Engineering an antibody Fv against LppO

A proline lies exposed on a strand of LppO, a putative lipoprotein of Mycobacterium tuberculosis, offering its nonpolar ring to both chains of the antibody Fv studied here. Every verdict on binding below rests on scoring the interface of a predicted structure, so neither structures nor outcomes are measured.

Target sequence: CSAHSGPGSPPSAPSAPAAATVMVEGHTHTISGVVECRTSPAVRTATPSESGTQTTRVNAHDDSASVTLSLSDSTPPDVNGFGISLKIGSVDYQMPYQPVQSPTQVEATRQGKSYTLTGTGHAVIPGQTGMRELPFGVHVTCP

Starting Fv: VH: QVQLVQSGAEVKKPGASVKVSCKAFGYTFTSHVIHWVRQAPGQGLEWVGWIYPEKGKTNYAQKFQGRVTMTRDTSISTAYMELSRLRSDDTAVYYCARDDKGYDIIAIWGQGTMVTVSS VL: DIQMTQSPSSVSASVGDRVTIACRASESISFMLNWYQQRPGKAPQLLIYAAKTLASGVPSRFSGSGSGTDFTLTINSLQPEDFATYYCQQYFFGPYTFGGGTKLEIK

In silico complex, binder last:
């Protein structure tokens, strides 16, 4: 994914087909399934502190991983929430995010039709009732 | 031990207001969202809203917007829900509940407060 | 709002039976679904979170499955104490709506 350095690269990267890549705890997977992105007017709730006027919902999945994102059209995007999962070995790690929690740090950026989310999140611990704080990343390009 | 203890049952007339309290024990009150959920007799569960006690930010289900106010007093670790302009179909048990994973996985419930609205 | 539809609304079953309860979301909620058990006169108790992870102290005869929009709670080898009403709830995006409930009656 680093084909944009210096002269001699192919002509400007095509408007790449939609793609989604997820990383949890250093394990990275590019999702083979279709990336769906749907934009609709933002749904407001109690406070006026929300940014933007539209929300984009992203869905992608395959047998090993899934990504569901809800993102505002602000700059940088606000993350309204996400659910990501990644099978590592025989274990299906699941990481939710809602922005209410103070210690979880999520950074989101948008460039064109691409979104990049990074940070640490809390994943459901395999075989236990607790959660683990793990580094994660998501890169998605909408069609 | 984490515990939520609610105020006692209330009987109100239509048009009145009710304020239910929820005192938290055994954890850092400002670190977790408090949800309010109600259940009319013989009916299912209905989410009313949440308050995040740190700064008092709230989010209400649209059905209750304009009639519900959620507040808190961090000095006594207590959340409040006030419902105004009561009508008979507001008769319900009102629960406060706390997340247990920080992601609105609601696991810790108060005992419930019965609010009866009748003429 | 994300609407949650449970089926069936009630079920009668015998001790030892396998019971399956379905929950459908009106749009994708990923894995972000809770299941609750509520005994008469009591507050709900969390059974399952993240669609399939058992809450602390919940017997292994309970299991959850599904993702996206279609979810299932299964009780293997039904016990007398499992008489209760069961609710699903999505927690992906507010308002955090509940299903209508499934009343389990033991015969």
């Amino acid at each position: 994914c680093s084909a944009h350095s210096g002269p001699g690269s192919p002509p400007s990267a095509p408007s790449a087909p939609a793609a989604a890549t997820v990383m949890v705890e250093g394990h990275t997977h590019t999702i083979s399934g279709v990336v769906e992105c749907r934009t609709s007017p933002a749904v407001r709730t109690a406070t006026p502190s929300e940014s933007g006027t539209q929300t984009t919902r992203v869905n992608a999945h395959d047998d090993s991983a899934s990504v569901t994102l809800s993102l505002s059209d602000s700059t940088p995007p606000d993350v309204n929430g996400f659910g990501i999962s990644l099978k590592i070995g025989s274990v299906d790690y699941q990481m939710p995010y809602q922005p209410v929690q103070s210690p979880t740090q999520v950074e989101a950026t948008r460039q064109g039709k691409s979104y990049t989310l990074t940070g640490t999140g809390h994943a459901v611990i395999p075989g236990q009732t607790g959660m683990r704080e793990l580094p994660f990343g998501v890169h998605v390009t909408c069609p | 031990q984490v515990q939520l203890v609610q105020s006692g049952a209330e009987v109100k007339k239509p048009g009145a207001s009710v304020k239910v309290s929820c005192k938290a024990f055994g954890y850092t009150f400002t670190s977790h969202v408090i949800h309010w959920v109600r259940q009319a007799p013989g009916q299912g569960l209905e989410w009313v809203g949440w308050i995040y006690p740190e700064k008092g930010k709230t989010n209400y289900a649209q059905k209750f917007q304009g009639r519900v106010t959620m507040t808190r007093d961090t000095s006594i670790s207590t959340a409040y829900m006030e419902l105004s302009r009561l009508r008979s179909d507001d008769t319900a048990v009102y629960y406060c509940a706390r997340d247990d994973k920080g992601y609105d996985i609601i696991a810790i419930w108060g005992q419930g407060t019965m609010v009866t609205v009748s003429s | 709002d994300i609407q949650m539809t449970q089926s069936p609304s009630s079920v009668s079953a015998s001790v030892g039976d396998r019971v399956t309860i379905a929950c459908r979301a009106s749009e994708s909620i990923s894995f972000m679904l809770n299941w609750y058990q509520q005994r008469p006169g009591k507050a709900p108790q969390l059974l399952i979170y993240a669609a399939k992870t058992l809450a602390s102290g919940v017997p292994s005869r309970f299991s959850g499955s599904g993702s996206g929009t279609d979810f299932t709670l299964t009780i293997n080898s039904l016990q007398p104490e499992d008489f209760a009403t069961y609710y699903c709830q999505q927690y992906f995006f507010g308002p955090y709506t509940f299903g209508g409930g499934t009343k389990l009656e033991i015969k």

Numbering is sequential along each chain. Antibody residues are marked heavy or light, and unmarked residues are the target's. The proline is Pro96, initially covered by heavy Tyr103, light Phe31 and light Met32. Each variant is built on and compared with the template, the best design so far, and only a superior variant replaces it.

The first variant, light p.Tyr96Asp, changes a CDR-L3 residue that grazes Gln98. It is probably inferior by the score. The aspartate also only grazes Gln98, so direct contacts offer no explanation.

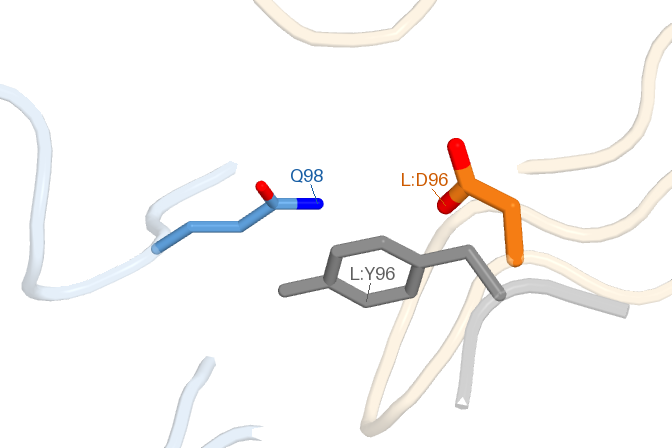
Light p.Tyr96Asp is shown beside Gln98, with the old side chain gray, the new one orange and the target blue. These views use one predicted model apiece and draw its polar contacts as dashes; the text counts only contacts that most of the models share.

Light p.Tyr49Leu replaces a framework ring resting on Val124. The score is about level. Leucine scarcely reaches Val124, which suggests that this contact contributes little.

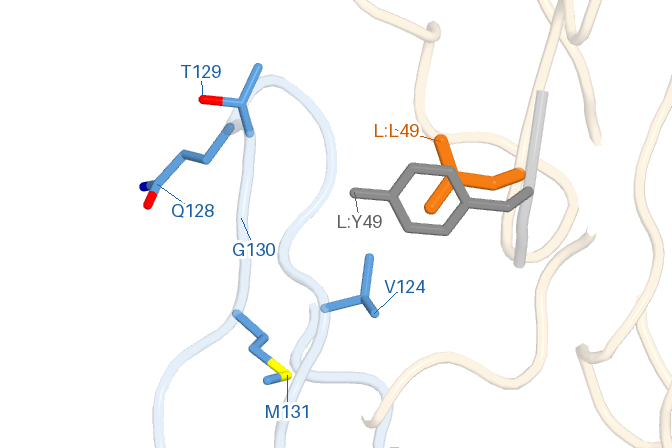
Light p.Tyr49Leu is shown with Val124, Gln128 and Met131.

Heavy p.Gly102Tyr comes paired with light p.Ser30Asn; the glycine brushes Gln101, and the serine lies against Gly83. The pair is superior by the score and enters the template. Heavy Tyr102 packs against Pro103, His122 and Met131, while light Asn30 hydrogen-bonds to Ser66, Thr68 and the Gly83 backbone. A ring plausibly fills vacant space and an amide suits the hydroxyl-bearing strand, but their contributions cannot be separated.

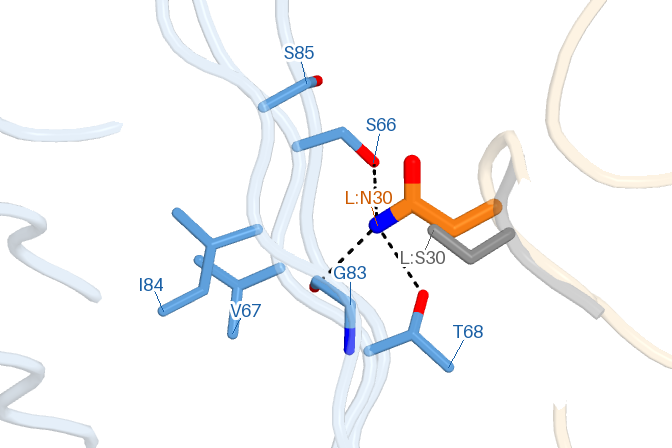
Light p.Ser30Asn appears with Ser66, Thr68 and Gly83.

Next come heavy p.Tyr103Leu/p.Asp104Tyr and light p.Pro95Lys. In the template, the tyrosine covers Pro96 and Met131, the aspartate hydrogen-bonds to Gln101, and the proline has no lasting contact. By the score this variant is superior, and all three mutations carry forward. Heavy Leu103 meets Val124 and Met131, and heavy Tyr104 spreads over Pro96, Tyr97, Gln98 and Gln101, bonding to the Gln98 backbone. Light Lys95 touches Ala46 and forms a backbone hydrogen bond with Thr47. Broader coverage of the Pro96 strand may help, though no mutation is tested alone.

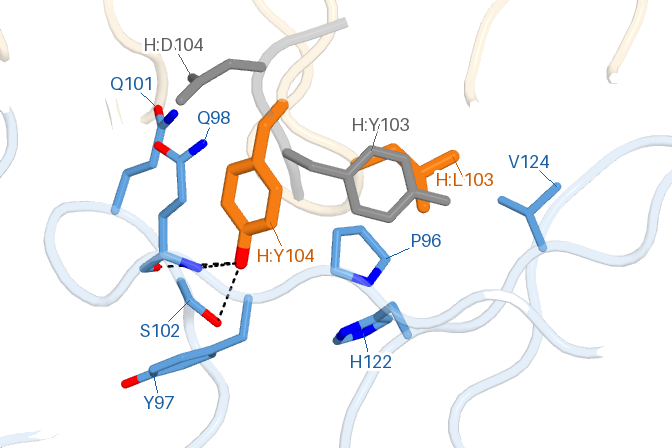
Heavy p.Tyr103Leu/p.Asp104Tyr is drawn with Pro96, Tyr97, Gln98, Gln101 and Val124.

Light p.Thr53Trp enlarges a CDR-L2 residue that sits against Val124. The result is far inferior by the score. Tryptophan bonds to Gln94 and reaches Pro126, but light Ala50 loses its backbone bond to Gln94 and light Tyr49 leaves Val124. The indole may gain its contacts by displacing its neighbors.

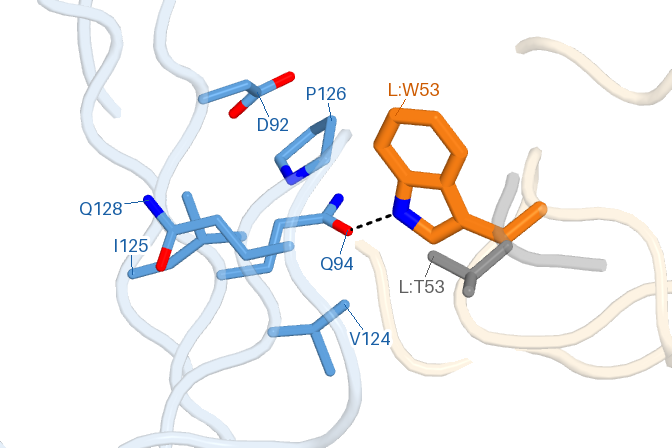
Light p.Thr53Trp is shown with Gln94, Val124 and Pro126.

In heavy p.Ser31Asp/p.Asp99Ala, the original serine has no stable partner and the original aspartate hydrogen-bonds to Gln101. The score hardly moves. Neither new residue holds a target contact, so that hydrogen bond appears dispensable.

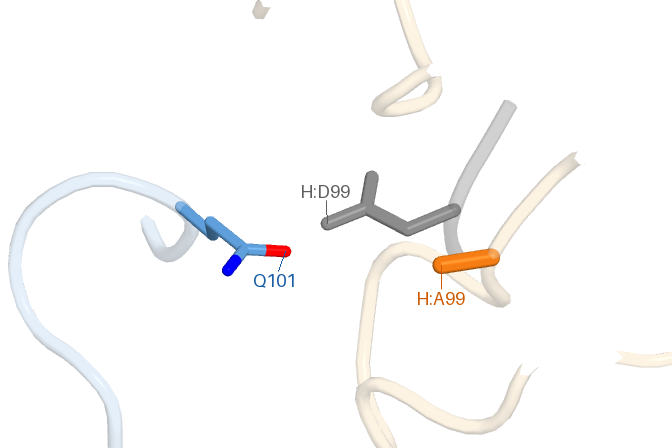
Heavy p.Asp99Ala appears beside Gln101.

Heavy p.Asn59Ser/p.Tyr102Thr is combined with light p.Phe31Ser. The asparagine touches Thr47, the tyrosine covers Pro103, His122 and Met131, and the phenylalanine spans Gly83 to Ser85 and Gln94 to Pro96. This combination is inferior by the score. Heavy Ser59 gains a bond to Thr47, but the other two replacements only skim the target. Lost aromatic packing is the likely cost, with each ring's share unknown.

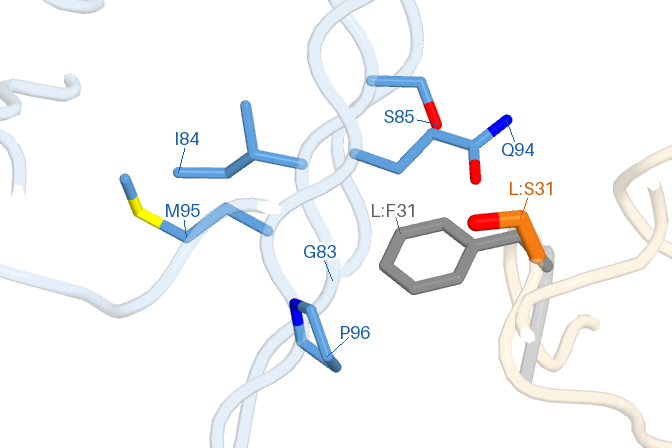
Light p.Phe31Ser is drawn with Gly83 to Ser85 and Gln94 to Pro96.

Another variant joins heavy p.Val33Ala to light p.Lys52Arg/p.Lys95Thr. The valine contacts Gln101, light Lys52 pairs with Asp92 and touches Pro126, and light Lys95 meets Ala46 and Thr47. Variant and template score about alike. Arginine preserves the salt bridge, as expected of another cation, while alanine and threonine largely give up contacts that seem to be peripheral.

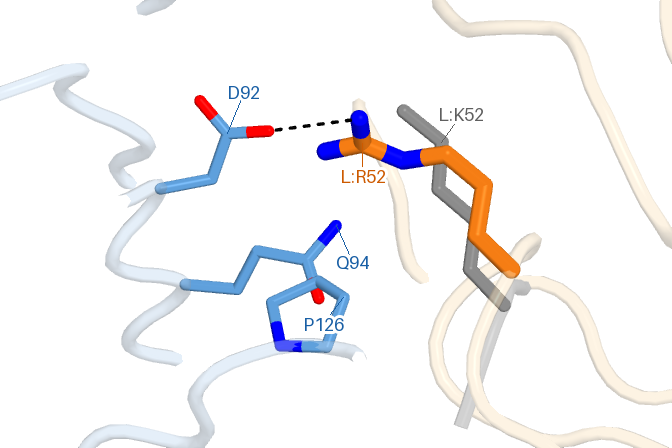
Light p.Lys52Arg is shown with Asp92, Gln94 and Pro126.

Light p.Met32Val/p.Phe92Asp alters a methionine lying on Gly83 and Pro96 and a phenylalanine lying on Thr68. By the score, it is far inferior. The complex cannot be modelled reliably, leaving no new contacts to interpret. Shortening one hydrophobic side chain while putting a charge in place of another may undermine the light chain's packing.

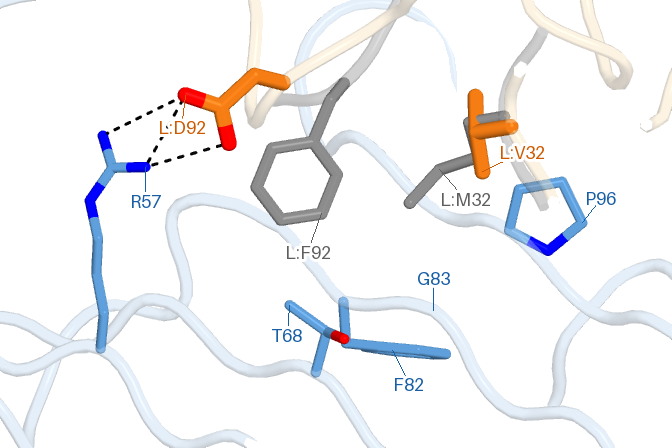
Light p.Met32Val/p.Phe92Asp appears with Thr68, Phe82, Gly83 and Pro96.

Light p.Met32Tyr changes only the methionine over Gly83 and Pro96. It proves inferior by the score. Tyrosine keeps both contacts and bonds to the backbones of Phe82 and Tyr97, yet light Tyr91 loses its backbone bond to Gln98. A rigid ring may be too bulky here, disturbing the fit around it.

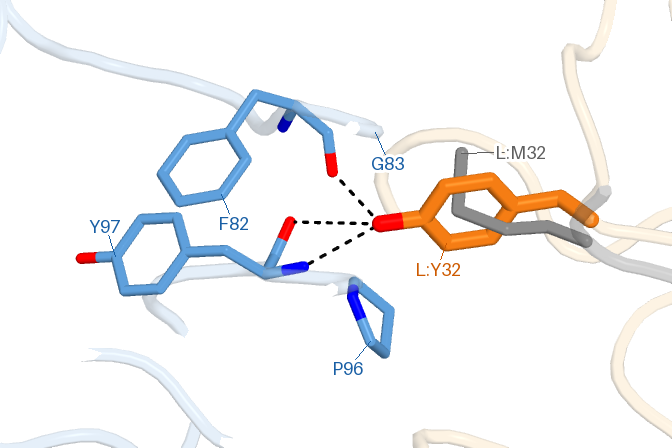
Light p.Met32Tyr is drawn with Phe82, Gly83, Pro96 and Tyr97.

Light p.Phe93Tyr adds a hydroxyl to a ring that contacts Thr68 to Ser70, Gly81 and Phe82. Slightly superior by the score, it becomes the template. The ring now rests on Arg57, Ser70 and Asn80 and hydrogen-bonds to Glu50 and Arg57. A hydroxyl can both donate and accept hydrogen bonds, which probably suits this charged patch.

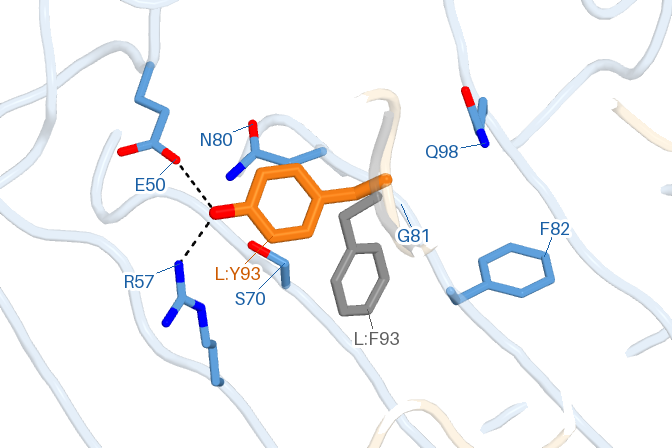
Light p.Phe93Tyr is shown with Glu50, Arg57, Ser70 and Asn80.

Heavy p.Leu103Met accompanies light p.Phe92Val; the leucine touches Val124 and Met131, and the phenylalanine Thr68 and Phe82. The score is essentially unchanged. Methionine reaches Pro96, His122 and Val124, whereas valine just brushes Thr68. Either both positions tolerate other hydrophobic residues, or a gain offsets a loss.

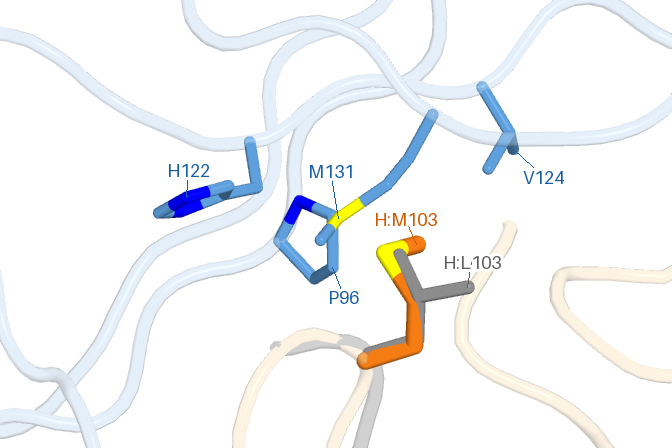
Heavy p.Leu103Met appears with Pro96, His122, Val124 and Met131.

Heavy p.Asp100Asn/p.Lys101Pro with light p.Tyr93Phe changes two residues that skim the surface around Gln101 and removes the hydroxyl bonded to Glu50 and Arg57. The variant is inferior by the score. Phenylalanine stays on Arg57 and Ser70 without those bonds, and the new heavy residues make little or no contact. The missing hydroxyl likely explains part of the loss, and proline may also constrain CDR-H3.

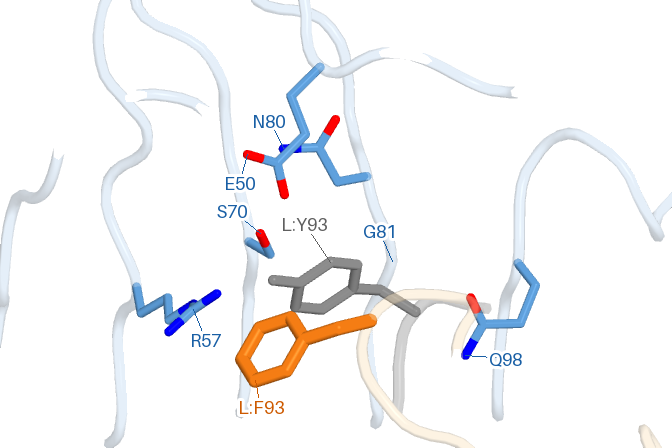
Light p.Tyr93Phe is drawn with Glu50, Arg57 and Ser70.

Light p.Tyr93Phe recurs with heavy p.Asp100His, removing the same hydroxyl along with an aspartate that grazes Gln101 and Met131. This too is inferior by the score. Histidine packs against Met131, but the bonds to Glu50 and Arg57 are again absent, and light Lys52 approaches the like charge of Lys87. The shared reversion is a likely contributor.

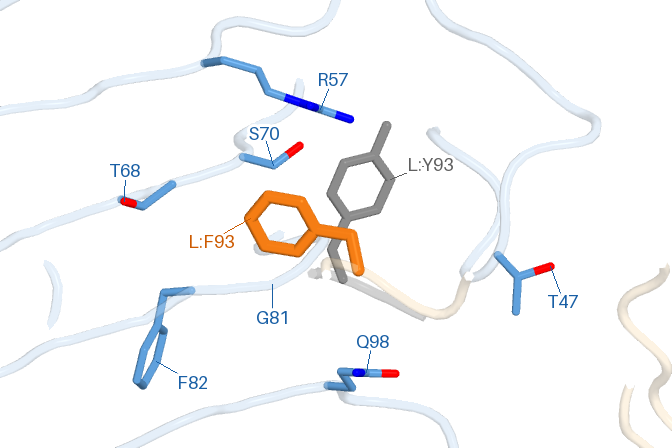
Light p.Tyr93Phe is shown with Arg57, Thr68, Ser70 and Phe82.

Heavy p.Tyr104His exchanges the ring that now covers Pro96 to Gln98 and Ser102, bonding to Ser102 and the Gln98 backbone. The two designs are comparable by the score. Histidine loses the Ser102 bond but keeps the packing and the backbone bond, suggesting that these matter more.

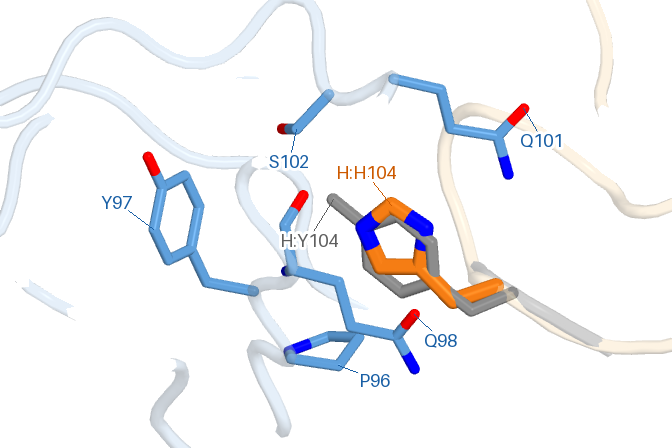
Heavy p.Tyr104His appears with Pro96, Tyr97, Gln98 and Ser102.

Heavy p.Lys101Arg/p.Tyr104Gly with light p.Lys95Met replaces that same ring and two lysines, the heavy one skimming Gln101 to Pro103 and the light one Ala46. By the score, the variant is inferior. Arginine finds Met131 and methionine Thr47, but glycine holds no contact and the Fv shifts on the target. Losing the ring is the likeliest cause, although it is not isolated.

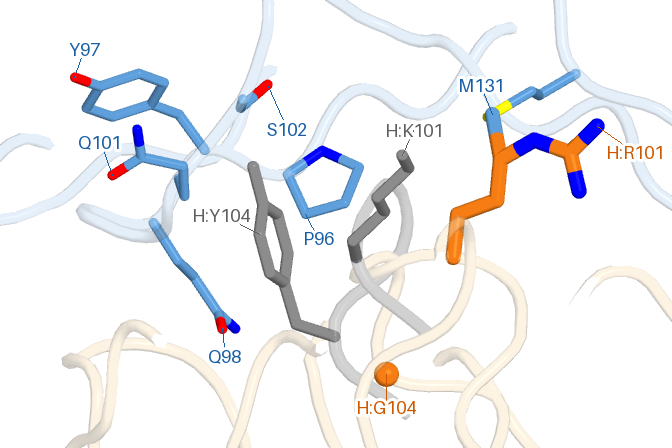
Heavy p.Lys101Arg/p.Tyr104Gly is drawn with Pro96 to Gln98, Gln101, Ser102 and Met131.

Light p.Met32Leu replaces the methionine now touching Phe82, Gly83 and Pro96. It scores roughly on a par with the template. Leucine retains only Pro96, so a medium-sized aliphatic side chain against the proline seems sufficient.

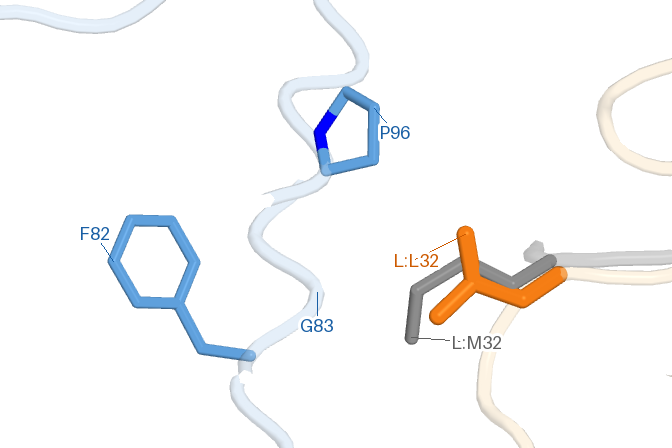
Light p.Met32Leu is shown with Phe82, Gly83 and Pro96.

The best design overall carries heavy p.Gly102Tyr/p.Tyr103Leu/p.Asp104Tyr and light p.Ser30Asn/p.Phe93Tyr/p.Pro95Lys. It is far superior to the starting Fv by the score, and its interface is predicted with confidence.

Final Fv: VH: QVQLVQSGAEVKKPGASVKVSCKAFGYTFTSHVIHWVRQAPGQGLEWVGWIYPEKGKTNYAQKFQGRVTMTRDTSISTAYMELSRLRSDDTAVYYCARDDKYLYIIAIWGQGTMVTVSS VL: DIQMTQSPSSVSASVGDRVTIACRASESINFMLNWYQQRPGKAPQLLIYAAKTLASGVPSRFSGSGSGTDFTLTINSLQPEDFATYYCQQYFYGKYTFGGGTKLEIK

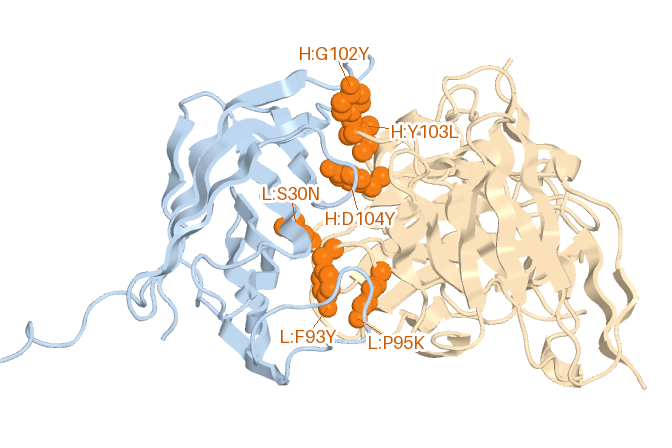
The whole final complex shows LppO in pale blue and the Fv in pale orange, with side chains that differ from the start as orange spheres.

The predictions favor a binder that covers Pro96 and its surroundings with rings and aliphatic side chains. They point to phenylalanine at light 31, tyrosine at heavy 102, tyrosine or histidine at heavy 104, and methionine or leucine at both light 32 and heavy 103. Around this packing they favor matched polar groups: asparagine at light 30 for Ser66 and Thr68, tyrosine at light 93 for Glu50 and Arg57, and lysine or arginine at light 52 opposite Asp92. Several of these preferences rest on combined mutations and remain tentative.

The predictions disfavor tryptophan at light 53, tyrosine at light 32 and probably aspartate at light 96. They also weigh against valine at light 32 together with aspartate at light 92, and against variants that strip the rings from light 31 and heavy 102 or from heavy 104. On this surface, a new contact is expected to help most when it leaves the central packing and nearby backbone hydrogen bonds intact.